Tuning a minibinder against a DUF6968 protein

The target was a DUF6968 domain-containing protein from Moraxellaceae.

Target sequence: MTQQDSKEKETVKYVIAERQLLAKMRSGEVRLIKMQIGLPEPVESKWEAEIALDGLYPNVVKVPGVDSFQCLNLSFGVVRTALEKFVEAGGQLYWKDGSGPLGLVDLFS

Starting minibinder: NDDEAVVGQISGEVRAFIESNSDVLRDGEDDPEYRPNFDLLVDFLRKRFKRQLGVRLTQRQLIRIIKKVLAEQ

Folding the sequences together gives this model.
Amino acid sequence: MTQQDSKEKETVKYVIAERQLLAKMRSGEVRLIKMQIGLPEPVESKWEAEIALDGLYPNVVKVPGVDSFQCLNLSFGVVRTALEKFVEAGGQLYWKDGSGPLGLVDLFS
Amino acid sequence: NDDEAVVGQISGEVRAFIESNSDVLRDGEDDPEYRPNFDLLVDFLRKRFKRQLGVRLTQRQLIRIIKKVLAEQ
């Protein structure tokens, strides 16, 4: 494991889907968050996609699958879990133009 | 006993997910840089276990199971 060249934050290499939201923390702080899902690619004997959740989580999540479809399906599941945790902790989500607050139904229907 | 039974029932999907994120799941619980991602992954896996196996695991039980899976590597 190399650690000295990781000064720059991990990023999603080939973004295929992106969403930006305003996140209002329980503290009242408002932050722009950006969620990205990367192109699934073959890795070893499986497929793997990358997810970034900038503003909520500092590091990339790896999402394996038996095929690219499963990678994407599970990737949305991870994103959903992240937003659920934020809201359950007292956070509020808004579209970039400030409309909201949004519920998960508004985001995943 | 109960943990071993759950380890034996882990789907290939869940096992692959644990393996793909092994650095965070192995070391992230006590590392402030990775702790947010560790917590996210554990919560995601807990929901998958409940959905796939009908088993409601506590967070502590799930973390023990994840560590057992990682130790098999």

All structures and binding outcomes here were predicted by computer, and none has been measured.

The first design carried D2N, which I'd call neutral for predicted binding. The binder's Asp2 sat in a loop with no steady contact to the target, and asparagine made none either. Removing this charge seemed to matter little, so the starting sequence remained the current lead.

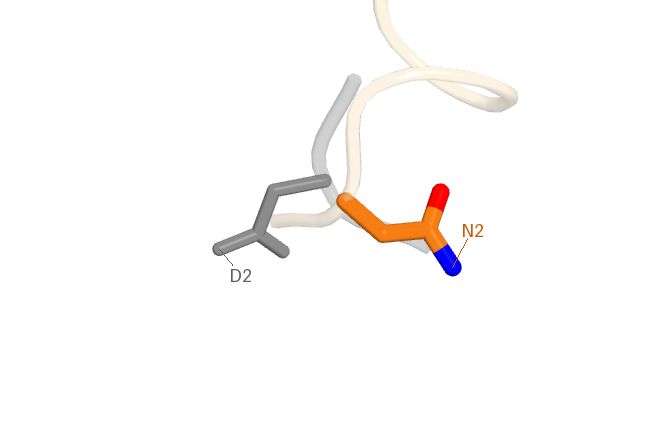
D2N, with no target residue near enough to draw; close-ups show old side chains in gray, new ones in orange and target residues in blue. Each close-up shows one of several predicted models, with close polar atoms joined by dashes; the text goes by what most predictions agree on, which may be fewer bonds.

For this binder, D39N/L41T/R48K hindered predicted binding and was dropped. All three sat on helix 3. Positions 39 and 48 only grazed the target's Lys85 and Leu74, before and after. The binder's Leu41, however, had rested against the target's Val61, and the smaller, more polar threonine lost that hydrophobic contact. That was the likeliest cause, though it was not tested alone.

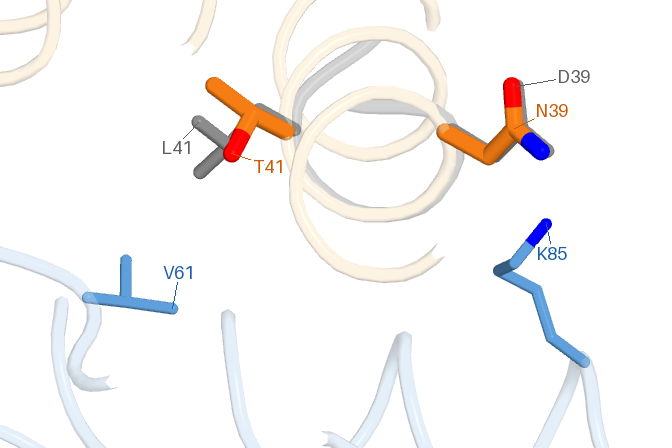
D39N/L41T with the target's Val61 and Lys85.

The model estimated that L40P greatly diminished binding, and it could no longer place the binder reliably. The binder's Leu40 had nestled against the target's Tyr57, Thr81 and Ala82. Proline offers less hydrophobic reach and lacks the backbone NH that a helix needs, so it probably both emptied this spot and distorted helix 3.

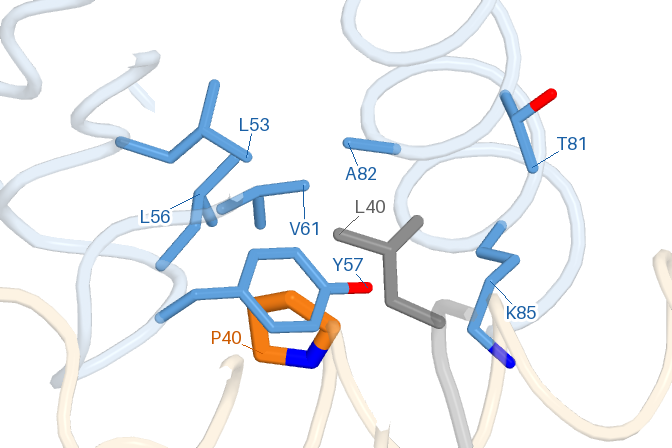
L40P overlaid on the earlier pose, with the target's Tyr57, Thr81 and Ala82.

The A16M/N21E variant's predicted binding fell far short of the current lead's, with no trustworthy complex. The binder's Ala16 had touched the target's Pro64, while its Asn21 lay against the target's Lys62 and hydrogen-bonded to that residue's backbone. Methionine may have crowded the proline, and glutamate cannot donate a hydrogen bond as asparagine can. Either could have been responsible.

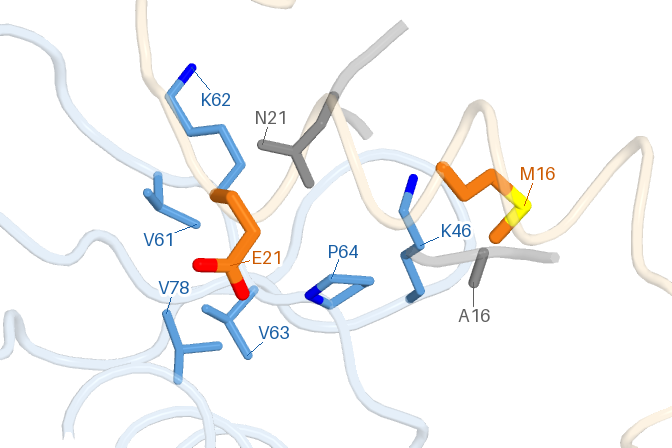
A16M/N21E overlaid on the earlier pose, with the target's Lys62, Val63 and Pro64.

Within the binder, the E13D/N21D change sharply decreased predicted affinity and again left the binding mode unresolved. The binder's Glu13 had leaned on the target's Leu74, which a shorter aspartate might not reach. At position 21, aspartate kept asparagine's shape but gave up its amide NH2. An acid near the target's Lys62 might look attractive, yet the backbone hydrogen bond may have been worth more.

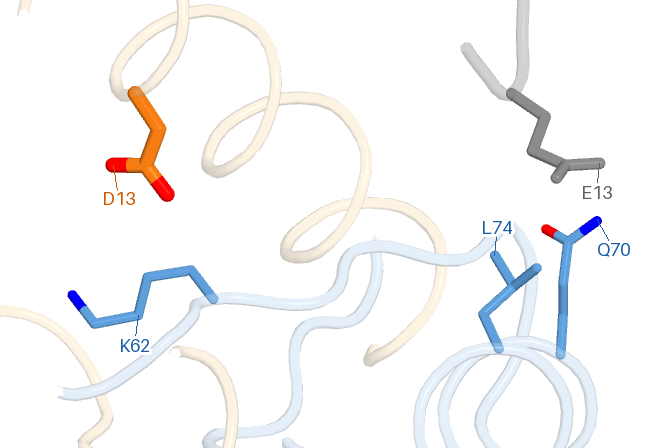
E13D overlaid on the earlier pose, with the target's Lys62, Gln70 and Leu74.

Next to the current lead, the D23K/R48L variant was predicted to bind better, and both substitutions were carried forward. Binder position 23, on helix 2, had no steady target contact either way. Leu48 brushed the target's Leu74 as lightly as arginine had, though a hydrophobic side chain plausibly suited that neighbor better. The binder's Lys47 also gained a hydrogen bond to the target's Thr81. Neither substitution could be credited separately.

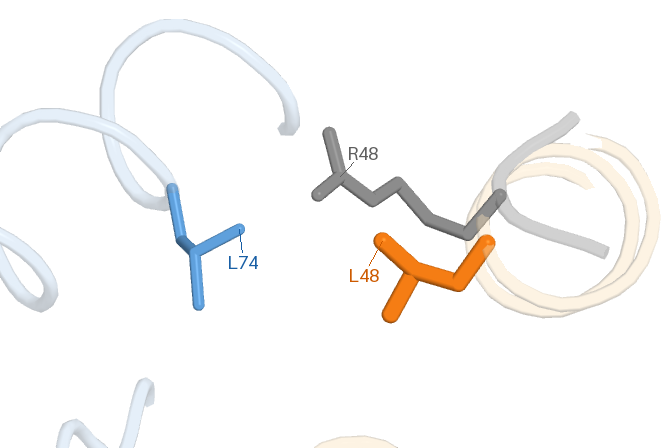
R48L with the target's Leu74.

I'd call I18V/D30V/R64A a winner for predicted binding, and it became the current lead. None of these binder positions, on helices 1, 2 and 4, held a steady target contact before or after, but the interface shifted elsewhere. The binder's Ser20 settled against the target's Glu48, and its Lys23 and Tyr34 formed a salt bridge and a hydrogen bond with the target's Glu10. Meanwhile, the binder's Glu13, Phe17 and Lys47 lost their links to the target's Leu74, Val78 and Thr81, respectively. The binder may have reseated slightly, but these trades did not clearly explain the gain.

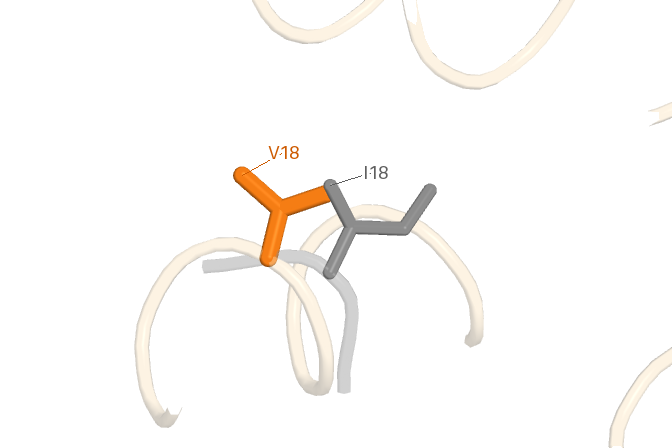
I18V, with no target residue near enough to draw.

For this binder, Y34M/F44H badly hindered predicted binding. The binder's Phe44 had covered the target's Leu74, Gly77, Val78 and Thr81, whereas histidine kept only Gly77 and Val78. A smaller, polar ring seemed a poor match for this largely nonpolar helix face. The binder's Met34 still touched the target's Asn59 but lost tyrosine's hydrogen bond to Glu10. The binder's Ser20 and Asn37 also shed contacts, so the damage extended beyond the two sites.

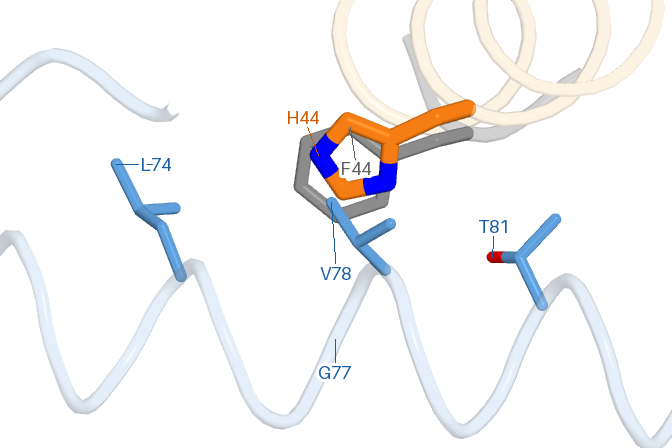
F44H with the target's Leu74, Gly77, Val78 and Thr81.

The model estimated that S20F/Q59R/L62M strongly diminished binding. The binder's Ser20 had hydrogen-bonded to the target's Glu48 and touched Pro64. Phenylalanine lay against Glu48 and Lys62 instead, with no hydroxyl to offer. On binder helix 4, Arg59 brought a positive charge near the target's Lys85, while position 62 stayed out of contact. The binder's Asn37 and Leu41 also slipped off the target's Val61. Both the bulky ring and charge repulsion were plausible causes.

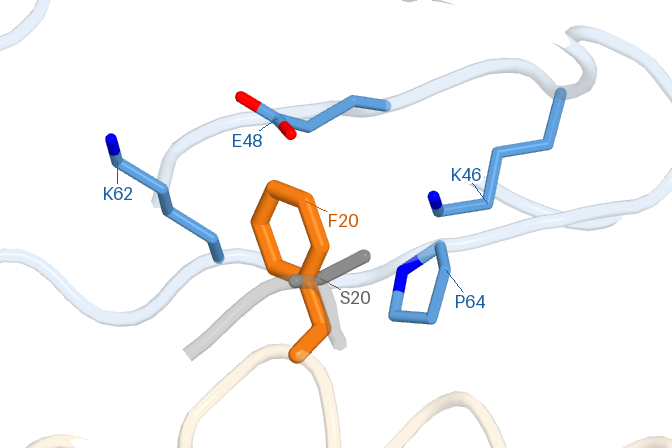
S20F with the target's Lys46, Glu48, Lys62 and Pro64.

The N21W variant's predicted binding underperformed the current lead's by a wide margin, and no dependable pose emerged. This time the binder's Asn21 was changed alone. Tryptophan was probably too large to reproduce its fit and hydrogen bond at the backbone of the target's Lys62. Together with the glutamate and aspartate designs, this suggested that the site needed a compact hydrogen-bond donor.

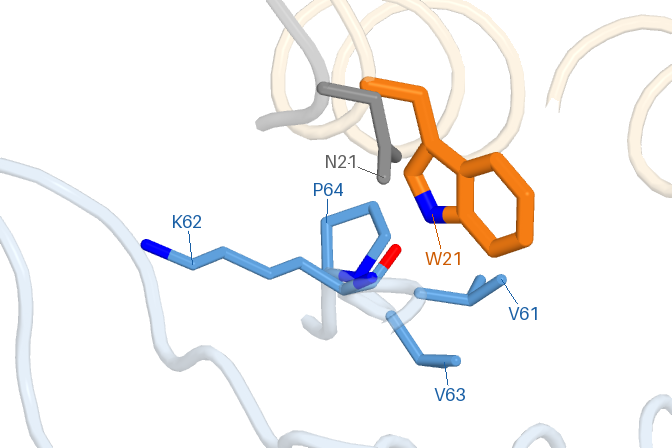
N21W overlaid on the earlier pose, with the target's Val61, Lys62, Val63 and Pro64.

Within the binder, the S20K/Y34L change greatly decreased predicted affinity. The binder's Lys20 replaced serine's hydrogen bond to the target's Glu48 with a salt bridge and still touched Pro64. But the binder's Leu34 only skimmed the target's Asn59 and could not hydrogen-bond to Glu10. Polar links from the binder's Lys23, Glu33 and Asn37 disappeared too. The new charge pair apparently could not offset those losses.

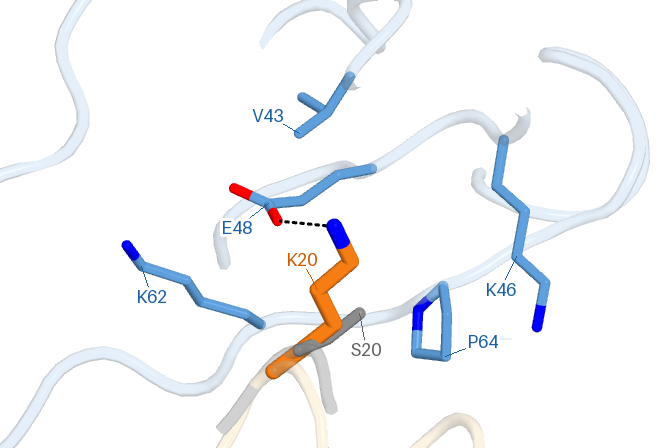
S20K with the target's Lys46, Glu48, Lys62 and Pro64.

Next to the current lead, the A16W/S20W/Y34A variant was predicted to bind far worse, with no convincing arrangement on the target. Two tryptophans replaced small helix 1 residues that had sat close to the target's Pro64 and Glu48, and may have propped the helix away. Alanine at binder position 34 also removed the ring that had rested on the target's Asn59.

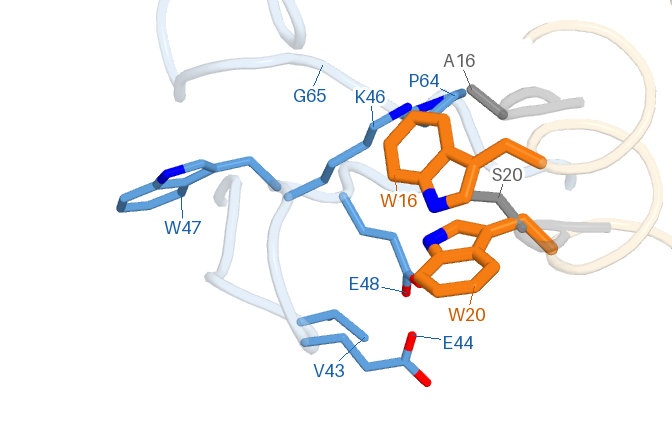
A16W/S20W with the target's Lys46, Glu48 and Pro64.

I'd call F17G/Y34R/F44S a heavy loser for predicted binding, and its placement was uncertain. It stripped three aromatic rings from the binder: Phe17 from the target's Val63 and Pro64, Tyr34 from Asn59, and Phe44 from the helix face around Val78. Glycine and serine could hardly replace that hydrophobic surface, and glycine may also have loosened helix 1.

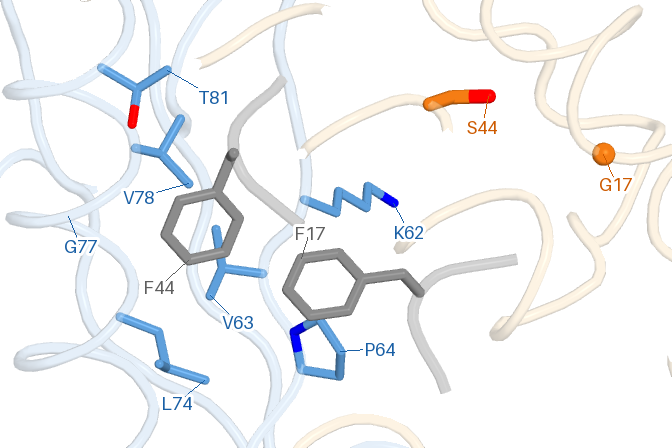
F17G/F44S overlaid on the earlier pose, with the target's Val63, Pro64, Leu74 and Val78.

For this binder, P36A/L40W severely hindered predicted binding and gave no reliable complex. The binder's Pro36 had lain against the target's Tyr57 and Pro58, and its Leu40 fitted among Tyr57, Val78, Thr81 and Ala82. Alanine offered less surface, while tryptophan probably overfilled the leucine's space. Alongside L40P, this hinted that position 40 needed the right shape as well as a hydrophobic side chain.

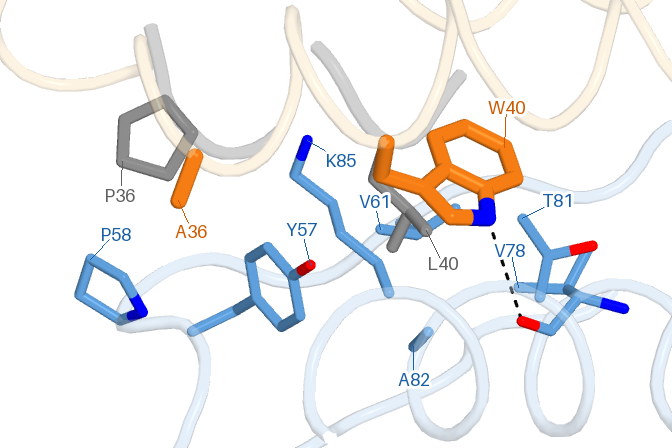
P36A/L40W with the target's Tyr57, Pro58, Val78, Thr81 and Ala82.

The model estimated that N37S boosted binding, making it the current lead. The binder's Asn37 had hydrogen-bonded to the backbone of the target's Asn59 and Val60 and touched Asn59 and Val61. Serine touched and hydrogen-bonded to Asn59 alone. Elsewhere, the binder's Ser20 left the target's Pro64, its Lys23 left Glu10, and its Glu33 lost a backbone bond to Asn59. These losses did not explain the gain, though a smaller polar residue may have fitted the target's loop more comfortably.

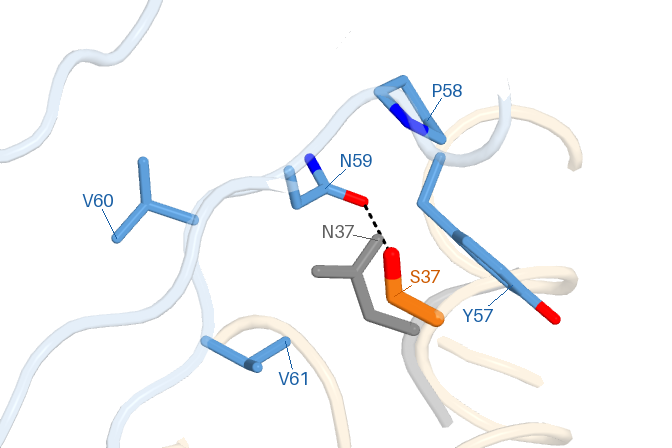
N37S with the target's Tyr57, Pro58, Asn59, Val60 and Val61.

The D3E/E13M/L70K variant's predicted binding trailed the current lead's badly, and the model found no firm pose. None of these binder positions had a steady target contact in the current lead, so contacts offered no explanation. Replacing a helix 4 leucine with a charged lysine might have disturbed the binder's own fold, but that was only a guess.

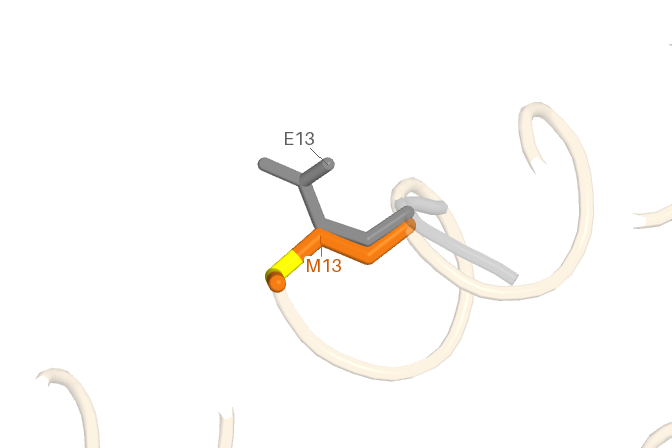
E13M overlaid on the earlier pose, with no target residue near enough to draw.

Within the binder, the G8A/Q59P change steeply decreased predicted affinity, leaving no credible pose. Neither the binder's Gly8 nor its Gln59 had been in steady contact with the target. Proline could have disrupted helix 4, or alanine could have crowded the packing around helix 1, but the pair could not be separated.

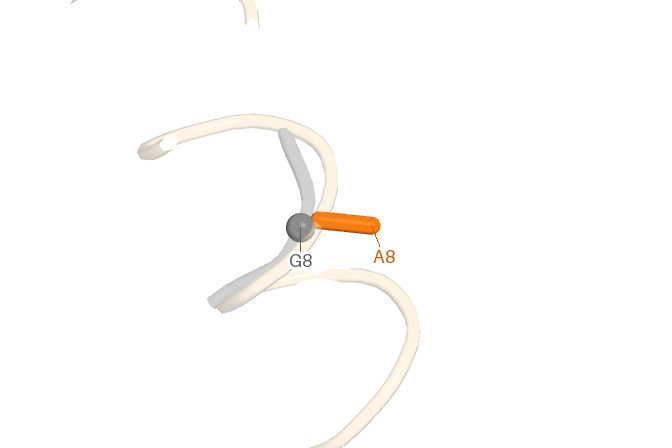
G8A overlaid on the earlier pose, with no target residue near enough to draw.

The best design overall combined I18V/D23K/D30V/N37S/R48L/R64A. It had a confidently modelled interface and was predicted to bind far better than the starting minibinder.

Final minibinder: NDDEAVVGQISGEVRAFVESNSKVLRDGEVDPEYRPSFDLLVDFLRKLFKRQLGVRLTQRQLIAIIKKVLAEQ

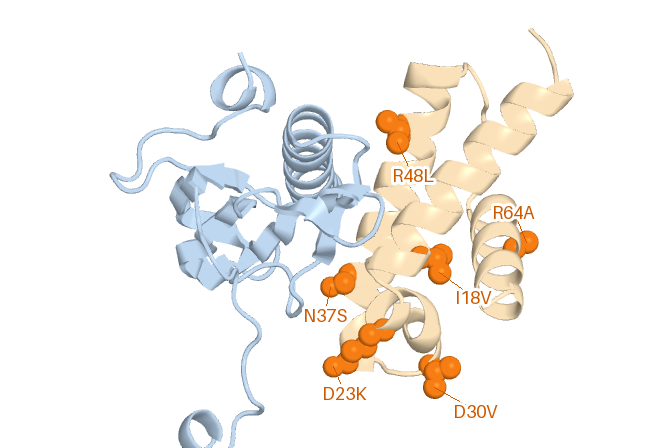
The final complex, with the target in pale blue, the binder in pale orange and side chains that differ from the start as orange spheres.

The predictions favored a hydrophobic center on binder helix 3. Leu40 fitted among the target's Tyr57, Val78, Thr81 and Ala82, Phe44 covered the helix face from Leu74 to Thr81, and Leu41 and Leu48 met Val61 and Leu74. Along the target's loop, the binder's Pro36 rested on Tyr57 and Pro58, while its Val24, Tyr34 and a small, polar Ser37 gathered around Asn59.

Against the target's strands, the predictions favored the binder's Phe17 on Val63 and Pro64, flanked by small residues: Ala16 at Pro64 and Ser20 hydrogen-bonded to Glu48. The binder's Asn21 supplied a compact amide for the backbone of the target's Lys62. Complementary charges lined the rim, with the binder's Glu19, Glu33, Asp43 and Lys47 pairing with the target's Lys46, Lys7, Lys85 and Glu84, respectively, although none of these pairs was tested directly.

The predictions argued most directly against proline at binder position 40 and tryptophan at 21. Designs with several substitutions also cautioned against bulk at binder positions 16, 20 and 40, acids at 21, smaller or polar replacements at 17, 41 and 44, loss of Tyr34, positive charge near the target's Lys85, and proline in helix 4. What they favored was keeping the hydrophobic center and Asn21 intact while making modest changes around them.